Antibody variants against a Chryseobacterium ACT domain-containing protein

The target is an ACT domain-containing protein from Chryseobacterium: MKKEHKEYTITAYTEDCLGLISRINAIFSRRRISMVNFNMGPVETENIRKFVITIRETEESVQKITRQMEKQVDILEVHYHRNPYFTAIEHAS

The starting antibody Fv, with heavy chain (HC) and light chain (LC) each numbered sequentially, is: VH: QVQLQESGPGLVKPSETLSLTCSVSGASVTDSKWIWIRQPAGKGLEWIGRFQYGRMPIYNPSLRSRVTMSVDTSKNQFSLKLTSVTAADTAVYYCARDLNGSGSSDGYDYWGQGTLVTVSS VL: DIQMTQSPATLSASVGDRVSITCRASQSIINELAWYQQKPGKAPKLLIYKASTLESGVPSRFSGSGSGSEFTLTISSLQPDDFAIYYCQQSMGLNRTFGQGTKVEIK

Modelled complex:
């Protein structure tokens, strides 16, 4: 039973509060998911943080993660999209 | 069947506070994302913000310093306050319900009829 | 801040025509786009959300397509009831912005 893993980018906008990074990390660590990339961006709006997280999982797994994130009161928005695998897509002239 | 109705004074003096209430029937105000939108006469739509019970409201950055949203769960109503109004705030104001679909997908399936608020001395 | 630009501003067509309205975002919004119809003196009515999902009760002659930064609302066979102003709305991130509207006039 082999499941196809794809690369997904999760973008979350959160209320800026203590312990936020630890709570976000717990969602992934409980599922034993390694983050390919984790970026906490600058506060674009006062008291809001933007997180950009890259993981390699099944789409089913990403949907479960994002739904769990959406249920947390600190998280205001969550989006995800599949990253195309990097290819040397030549630049059209 | 969800129904929304805006109410509030139709005339507000400059520099004062615009206050509107949306009465909700057919659904609980605690169970959805609730939206305020406005439309100046003959112009397009402007999103004001989103209220969701138990969560930080989100406001249009251009209005954020003047906007407050709140809820009265006993009356099943949610409200908008816009401070320091000018003639530029004259518009039809709508309340709306966002679809409770997956994630952050916006789609406002129920709207109030709209209420005109005029800012004039 | 994501700006939404609609074209054309006004579209005149006959009953039965296929018409298309374009909405362009100033940056990628993936598929976080809705389409609304508004008739004079009435609130907007949701037609399409998630770029291409038809809202319940909306006639199948309405369809949405596109992703990223360019989106299209198509009416396959224009009906007299379709005279209205059409708006797109993005919902990417924290803010929401509407296009400036496209007025569809029936000849």
């Amino acid at each position: 039973m082999k499941k196809e893993h794809k690369e997904y980018t999760i973008t979350a906008y959160t209320e800026d509060c203590l312990g936020l990074i630890s709570r976000i990390n717990a969602i992934f660590s409980r599922r034993r998911i390694s983050m390919v990339n984790f970026n906490m961006g600058p506060v674009e709006t006062e008291n809001i943080r933007k997180f950009v997280i890259t993981i390699r999982e099944t789409e089913e797994s990403v949907q479960k993660i994002t739904r769990q994130m959406e249920k947390q009161v600190d998280i205001l928005e969550v989006h995800y999209h599949r990253n195309p695998y990097f290819t040397a897509i030549e630049h059209a002239s | 069947q969800v129904q929304l109705q805006e109410s509030g004074p139709g005339l507000v003096k400059p520099s004062e506070t615009l206050s509107l209430t949306c009465s909700v029937s057919g659904a609980s105000v605690t169970d959805s994302k609730w939206i305020w939108i406005r439309q100046p006469a003959g112009k397009g739509l402007e999103w004001i913000g989103r209220f969701q019970y138990g969560r930080m409201p989100i406001y249009n950055p251009s209005l954020r310093s003047r906007v407050t949203m709140s809820v009265d769960t006993s009356k099943n109503q949610f409200s908008l306050k816009l401070t320091s109004v000018t003639a530029a705030d004259t518009a039809v104001y709508y309340c709306a319900r966002d679809l409770n679909g997956s994630g952050s997908s916006d789609g406002y399936d129920y709207w109030g009829q709209g209420t005109l608020v005029t800012v004039s001395s | 801040d994501i700006q939404m630009t609609q074209s054309p501003a006004t579209l005149s067509a006959s009953v039965g025509d296929r018409v298309s309205i374009t909405c362009r975002a100033s940056q990628s919004i993936i598929n976080e786009l809705a389409w609304y119809q508004q008739k004079p003196g009435k609130a907007p009515k949701l037609l399409i959300y998630k770029a291409s999902t038809l809202e319940s009760g909306v006639p199948s002659r309405f369809s949405g397509s596109g992703s990223g930064s360019e989106f299209t609302l198509t009416i396959s066979s224009l009906q007299p009831d379709d005279f209205a102003i059409y708006y797109c709305q993005q919902s990417m991130g924290l803010n929401r912005t509407f296009g400036q509207g496209t007025k569809v006039e029936i000849k």

All structures here, and every gain, loss or tie, are computed estimates rather than measurements.

Q: What does HC G54R/G103F do to the starting design?

A: Predicted binding is improved, and this variant becomes the current lead. In CDR-H3, HC G103 offers only a backbone hydrogen bond to target E70, whereas F103 lays a ring against target Q63, T66 and Y80. HC R54, like the glycine before it, just grazes target V73. The new packing is the likelier source of the gain, though the substitutions are not tested separately.

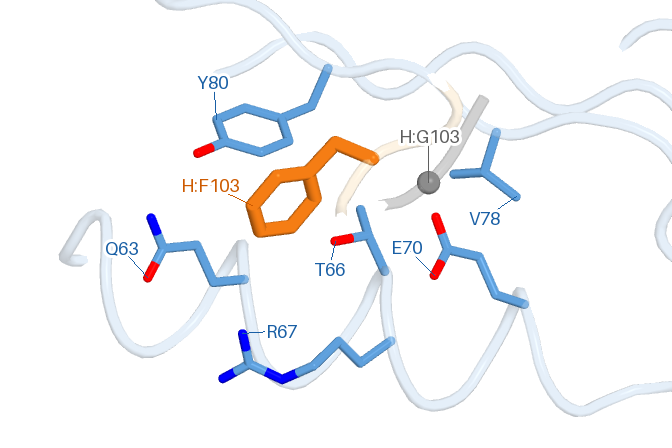
HC G103F near target Q63, T66, E70 and Y80, with the old side chain gray, the new one orange and target residues blue. Each close-up shows one of several predicted models, with close polar atoms joined by dashes; the text follows the consensus of the predictions, so the two can differ.

Q: How does LC S91I, in CDR-L3, compare with the current lead?

A: Predicted affinity falls. LC S91 lies at the margin of target E77 and H79, and isoleucine only brushes E77. Elsewhere, HC R64 gains contact with target T45, but HC R55 loses its hydrogen bonds to the backbone of target E70, Q72 and I75. The branched side chain may shift how the antibody sits without adding useful packing.

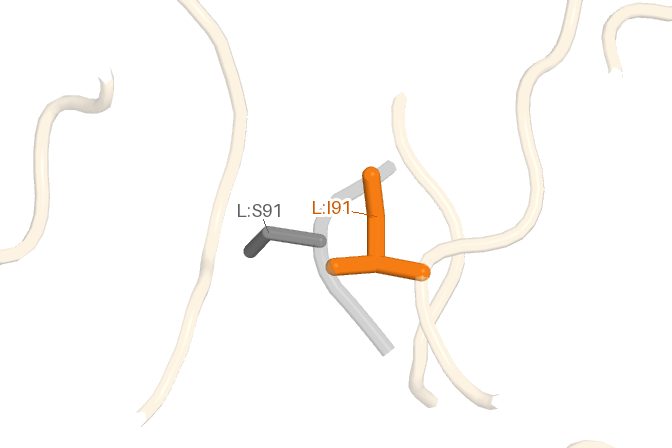
LC S91I, with no target residue close enough to be drawn.

Q: What happens with LC G93E/L94Q?

A: This variant is expected to be a much weaker binder. In the lead, the LC G93 backbone hydrogen-bonds to target H79, and LC L94 rests against target Y13 and I48. The variant cannot be placed reliably on the target, so its contacts are unknown. Adding a charge and a polar amide beside a hydrophobic patch may be costly, but neither substitution can be blamed individually.

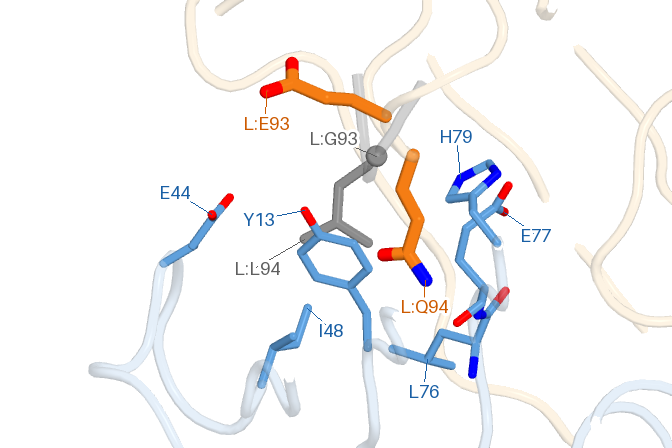
LC G93E/L94Q overlaid on the lead's pose, near target Y13, I48 and H79.

Q: And HC I58F, in CDR-H2?

A: It comes out behind in the prediction. HC I58 contacts target L76, and phenylalanine extends that contact to E77. LC N31 and E32 gain hydrogen bonds to target H81, but target H79 loses its packing with LC M92 and its bond to the LC G93 backbone. The larger ring seems to rearrange the light chain's hold on this strand, at a net cost.

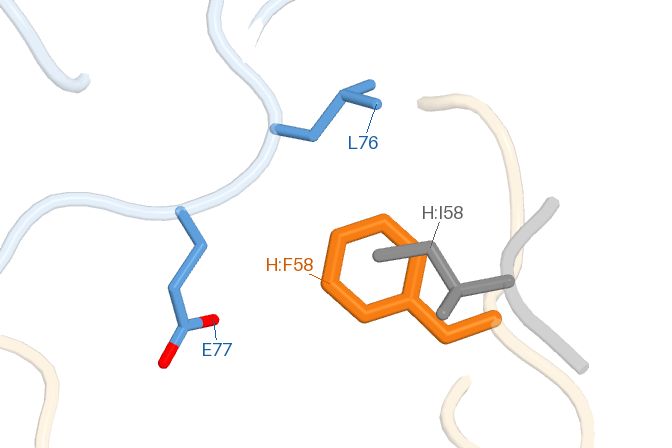
HC I58F beside target L76 and E77.

Q: What is the effect of HC M56A with LC S91P?

A: Predicted affinity decreases sharply. In the lead, HC M56 reaches across target E15, I48 and L76, while LC S91 hardly meets the target. No dependable bound arrangement emerges for the variant. Alanine is probably too short to replace methionine's packing, and proline could distort CDR-L3, so either or both may be responsible.

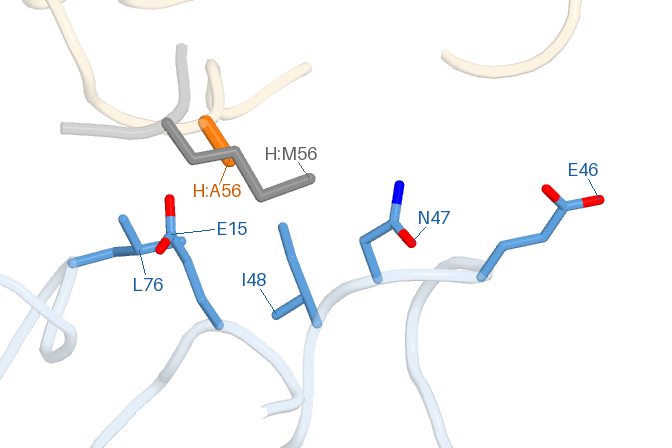
HC M56A with target E15, I48 and L76.

Q: What follows from HC R55K, in CDR-H2?

A: Predicted affinity rises, making this the current lead. Lysine keeps arginine's hydrogen bonds to the backbone of target E70, Q72 and I75, while giving up packing on V73. Its compact amino group may suit these carbonyls at the end of a helix. HC S104 also gains contact with target H79, and LC E32 shifts its packing from target H79 to H81, adding a hydrogen bond there. Some of the benefit may therefore be indirect.

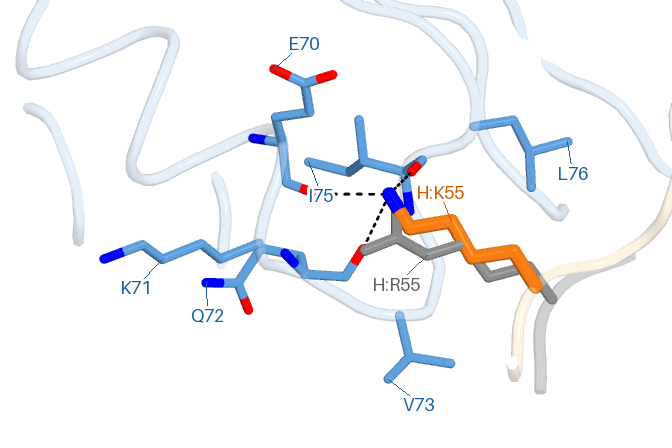
HC R55K among target E70, Q72, V73 and I75.

Q: How does LC G93E/L94F fare?

A: Predicted binding is essentially unchanged, so the lead stays. LC E93, like the glycine in this lead, makes only glancing contact. LC F94 preserves leucine's packing on target Y13 and I48 and adds T45. Because glutamate is tolerated here, the large predicted loss with G93E/L94Q points toward the glutamine, although the lead has changed in between.

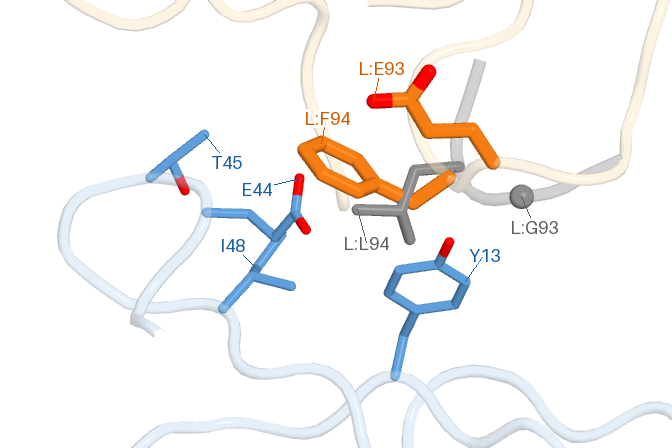
LC G93E/L94F with target Y13, T45 and I48.

Q: What about HC R54V with LC L94M?

A: The variant is about level with the lead in the prediction and is not kept. HC V54 skims target V73 just as arginine does, suggesting that the charge there matters little. LC M94 retains target Y13 and I48 and also reaches L76. This patch appears to accept different hydrophobic shapes without rewarding the extra reach.

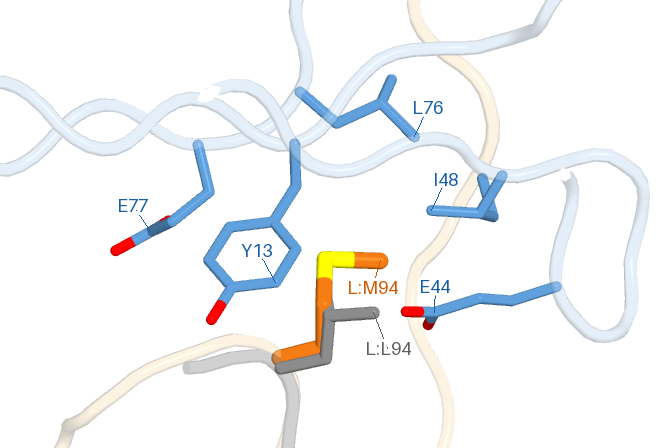
LC L94M with target Y13, I48 and L76.

Q: Where does HC R54L/S104H land?

A: Predicted affinity holds roughly steady, and the lead remains. HC L54 is again peripheral to target V73. In CDR-H3, HC S104 lies against target H79, whereas histidine contacts Y80 instead, and LC M92 loses its packing on target H81. This looks like an exchange of comparable contacts.

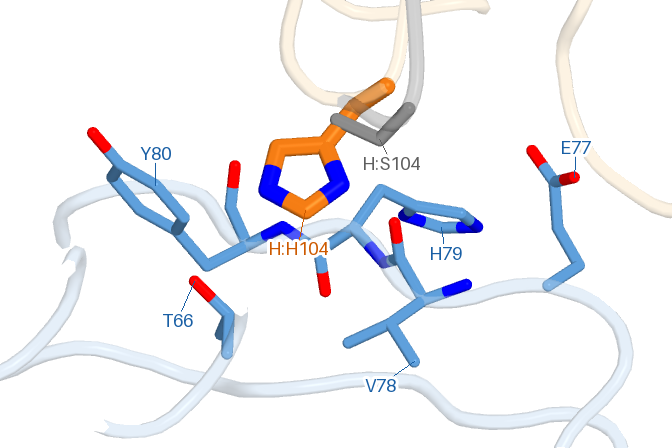
HC S104H beside target H79 and Y80.

Q: What does LC I30Y/G93F bring?

A: It comes out ahead in the prediction and becomes the current lead. In CDR-L1, LC Y30 takes over isoleucine's packing on target H81, while LC F93 only skirts target Y13 and K50. The clearer changes are next door: LC M92 gains packing on target T11 and a backbone hydrogen bond to Y13, and LC L94 reaches target E77. HC F103 loses target Q63, and HC D106 no longer sits near the like charge of target E77. The pair may seat the light chain better, but the credit cannot be divided.

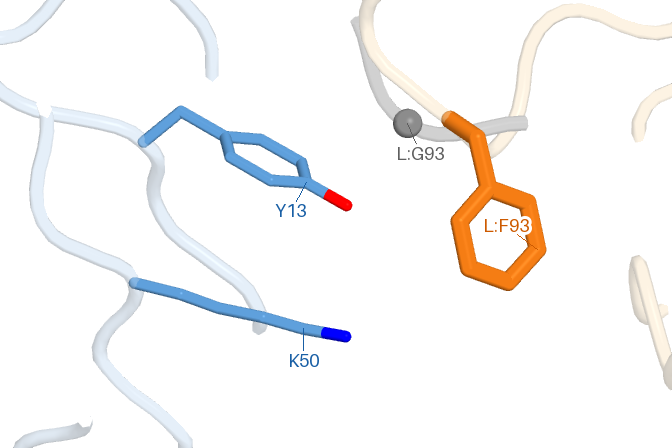
LC G93F near target Y13 and K50.

Q: What happens when HC S104R is combined with LC R96T?

A: Predicted binding is reduced. LC R96, in CDR-L3, forms a salt bridge with target E77, whereas the short, neutral threonine makes no lasting contact. HC R104 still lies against target H79 but lacks the backbone hydrogen bond made by S104, and HC F103 loses target T66 and R67. A new hydrogen bond from HC S105 to target E77 apparently does not compensate. The missing salt bridge is a plausible cause, though it is not isolated.

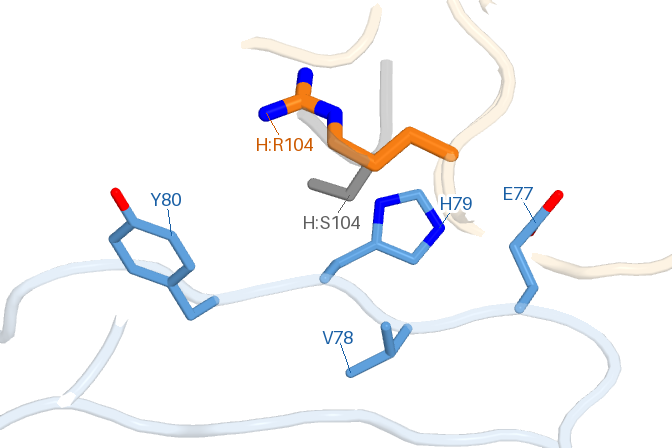
HC S104R alongside target E77, H79 and Y80.

Q: How does HC R50Y with LC L94A compare?

A: Predicted affinity stays about the same, and neither substitution is kept. In CDR-H2, HC R50 forms a salt bridge with target E77 and a hydrogen bond to the target L76 backbone; tyrosine offers just a hydrogen bond to E77. LC A94 keeps target Y13 and trades I48 and E77 for E44. New contacts may offset the losses: HC P61 with target T45, HC F103 with target Q63, and LC N31 with target H81. Evidently position 94 need not be large in this setting.

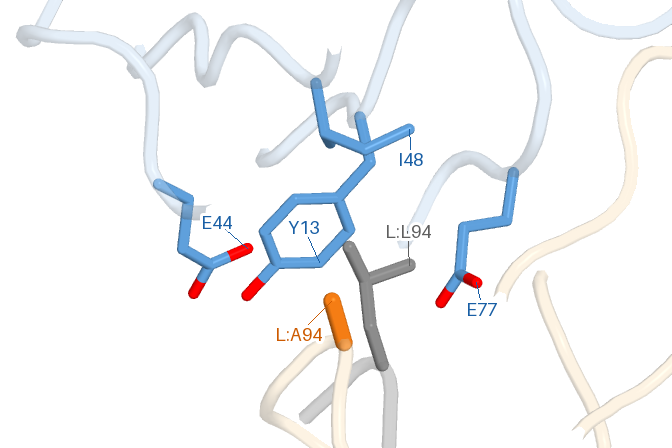
LC L94A with target Y13, E44 and I48.

Q: What is the result of LC S91Y/M92K?

A: Predicted affinity drops steeply. LC Y91, for all its bulk, remains as marginal to target E77 and H79 as serine. LC M92 packs against target T11, H79 and H81, with a backbone bond to Y13. Lysine replaces all this with a hydrogen bond to T11 and a backbone bond to H79, and LC E32 loses its hold on target H81. Lost nonpolar packing may explain the drop, but position 91 is also suspect, since every variant replacing that serine falls behind in the prediction.

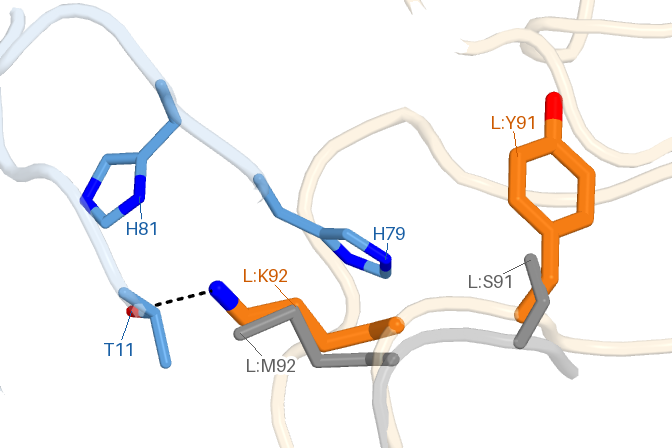
LC S91Y/M92K with target T11, H79 and H81.

Q: What does LC Y30F do?

A: Predicted binding is effectively unchanged, so tyrosine stays. Phenylalanine packs against target H81 just as tyrosine does, suggesting that the hydroxyl contributes little.

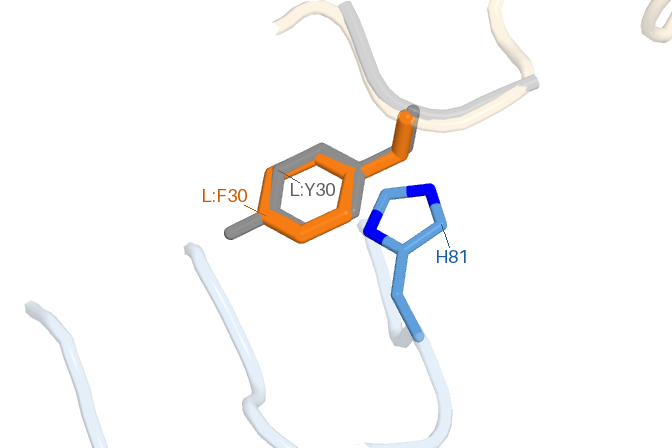
LC Y30F beside target H81.

Q: And HC M56K with LC R96K?

A: The prediction is close to a tie, leaving the lead in place. HC K56 keeps methionine's contacts with target E15 and L76, probably through its long aliphatic stem, but loses I48. HC F103 also loses target E70. LC K96 preserves the salt bridge to target E77, consistent with positive charge mattering more here than arginine's particular shape.

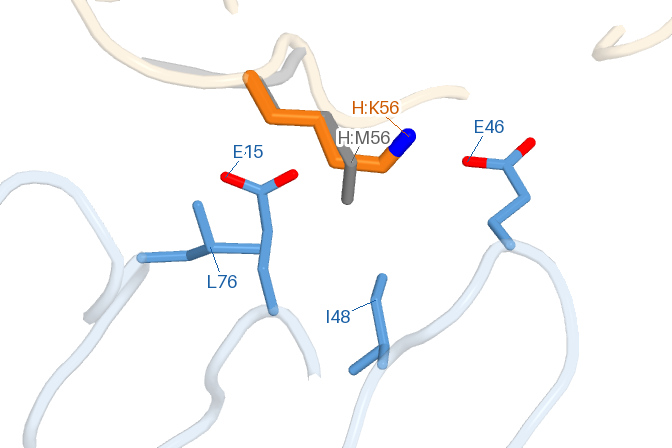
HC M56K with target E15, I48 and L76.

Q: How does HC S104Q perform?

A: Predicted affinity shows no clear change, and serine is retained. Glutamine still lies against target H79, but its side chain hydrogen-bonds to the target Y80 backbone in place of serine's backbone bond to H79. One polar contact seems simply to replace another.

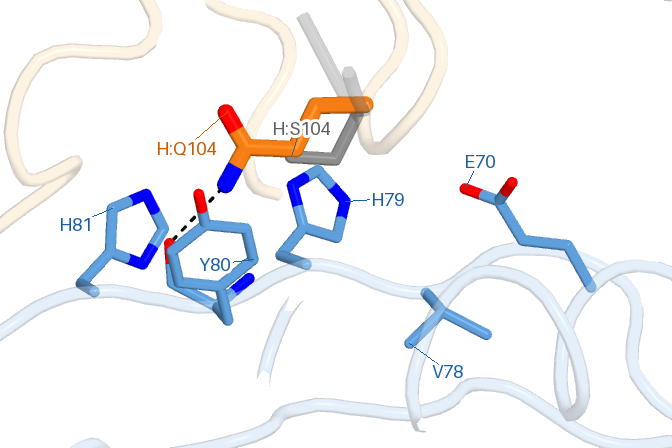
HC S104Q beside target H79 and Y80.

The best design overall carries HC G54R/R55K/G103F and LC I30Y/G93F. Its interface is modelled with confidence, and it is expected to be a much stronger binder than the starting antibody.

Its sequence is: VH: QVQLQESGPGLVKPSETLSLTCSVSGASVTDSKWIWIRQPAGKGLEWIGRFQYRKMPIYNPSLRSRVTMSVDTSKNQFSLKLTSVTAADTAVYYCARDLNGSFSSDGYDYWGQGTLVTVSS VL: DIQMTQSPATLSASVGDRVSITCRASQSIYNELAWYQQKPGKAPKLLIYKASTLESGVPSRFSGSGSGSEFTLTISSLQPDDFAIYYCQQSMFLNRTFGQGTKVEIK

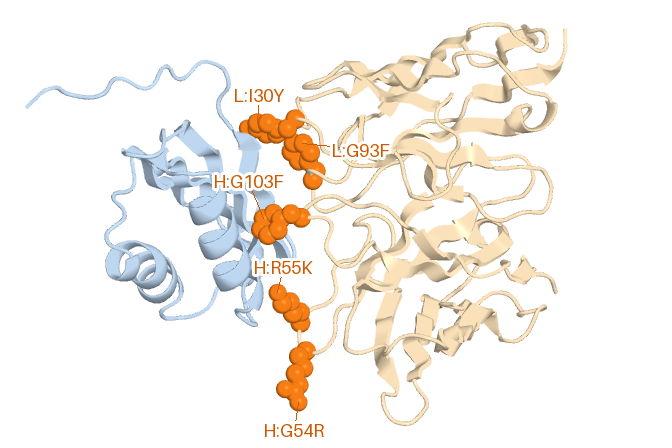
The final complex, with the target pale blue, the antibody pale orange and side chains that differ from the start shown as orange spheres.

The predictions favor a binder that covers the target strand from L76 to H81 and the helix beside it. On the helix side, they favor an aromatic ring at HC 103 against target T66, R67, E70 and Y80, and lysine at HC 55 donating hydrogen bonds to the target backbone around E70 and I75. Target E77 is met by HC R50 and a positive side chain at LC 96, either arginine or lysine; tyrosine at HC 50 is tolerated alongside LC L94A. Framework residue HC R64 adds a salt bridge to target E46, though no variant tests it.

Around target T11, H79 and H81, the favored arrangement is methionine at LC 92, hydrogen bonding from LC E32 and an aromatic ring at LC 30, the last introduced together with LC F93. Target Y13, I48 and L76 suit a nonpolar residue at LC 94 and a long side chain at HC 56. HC 54 accepts several side chains, and HC 104 accepts serine, histidine or glutamine.

The predictions argue against replacing LC S91 or enlarging HC I58 to phenylalanine. With less certainty, because these substitutions come in pairs, they also disfavor glutamine at LC 94, lysine at LC 92, alanine at HC 56 and removing the charge at LC 96.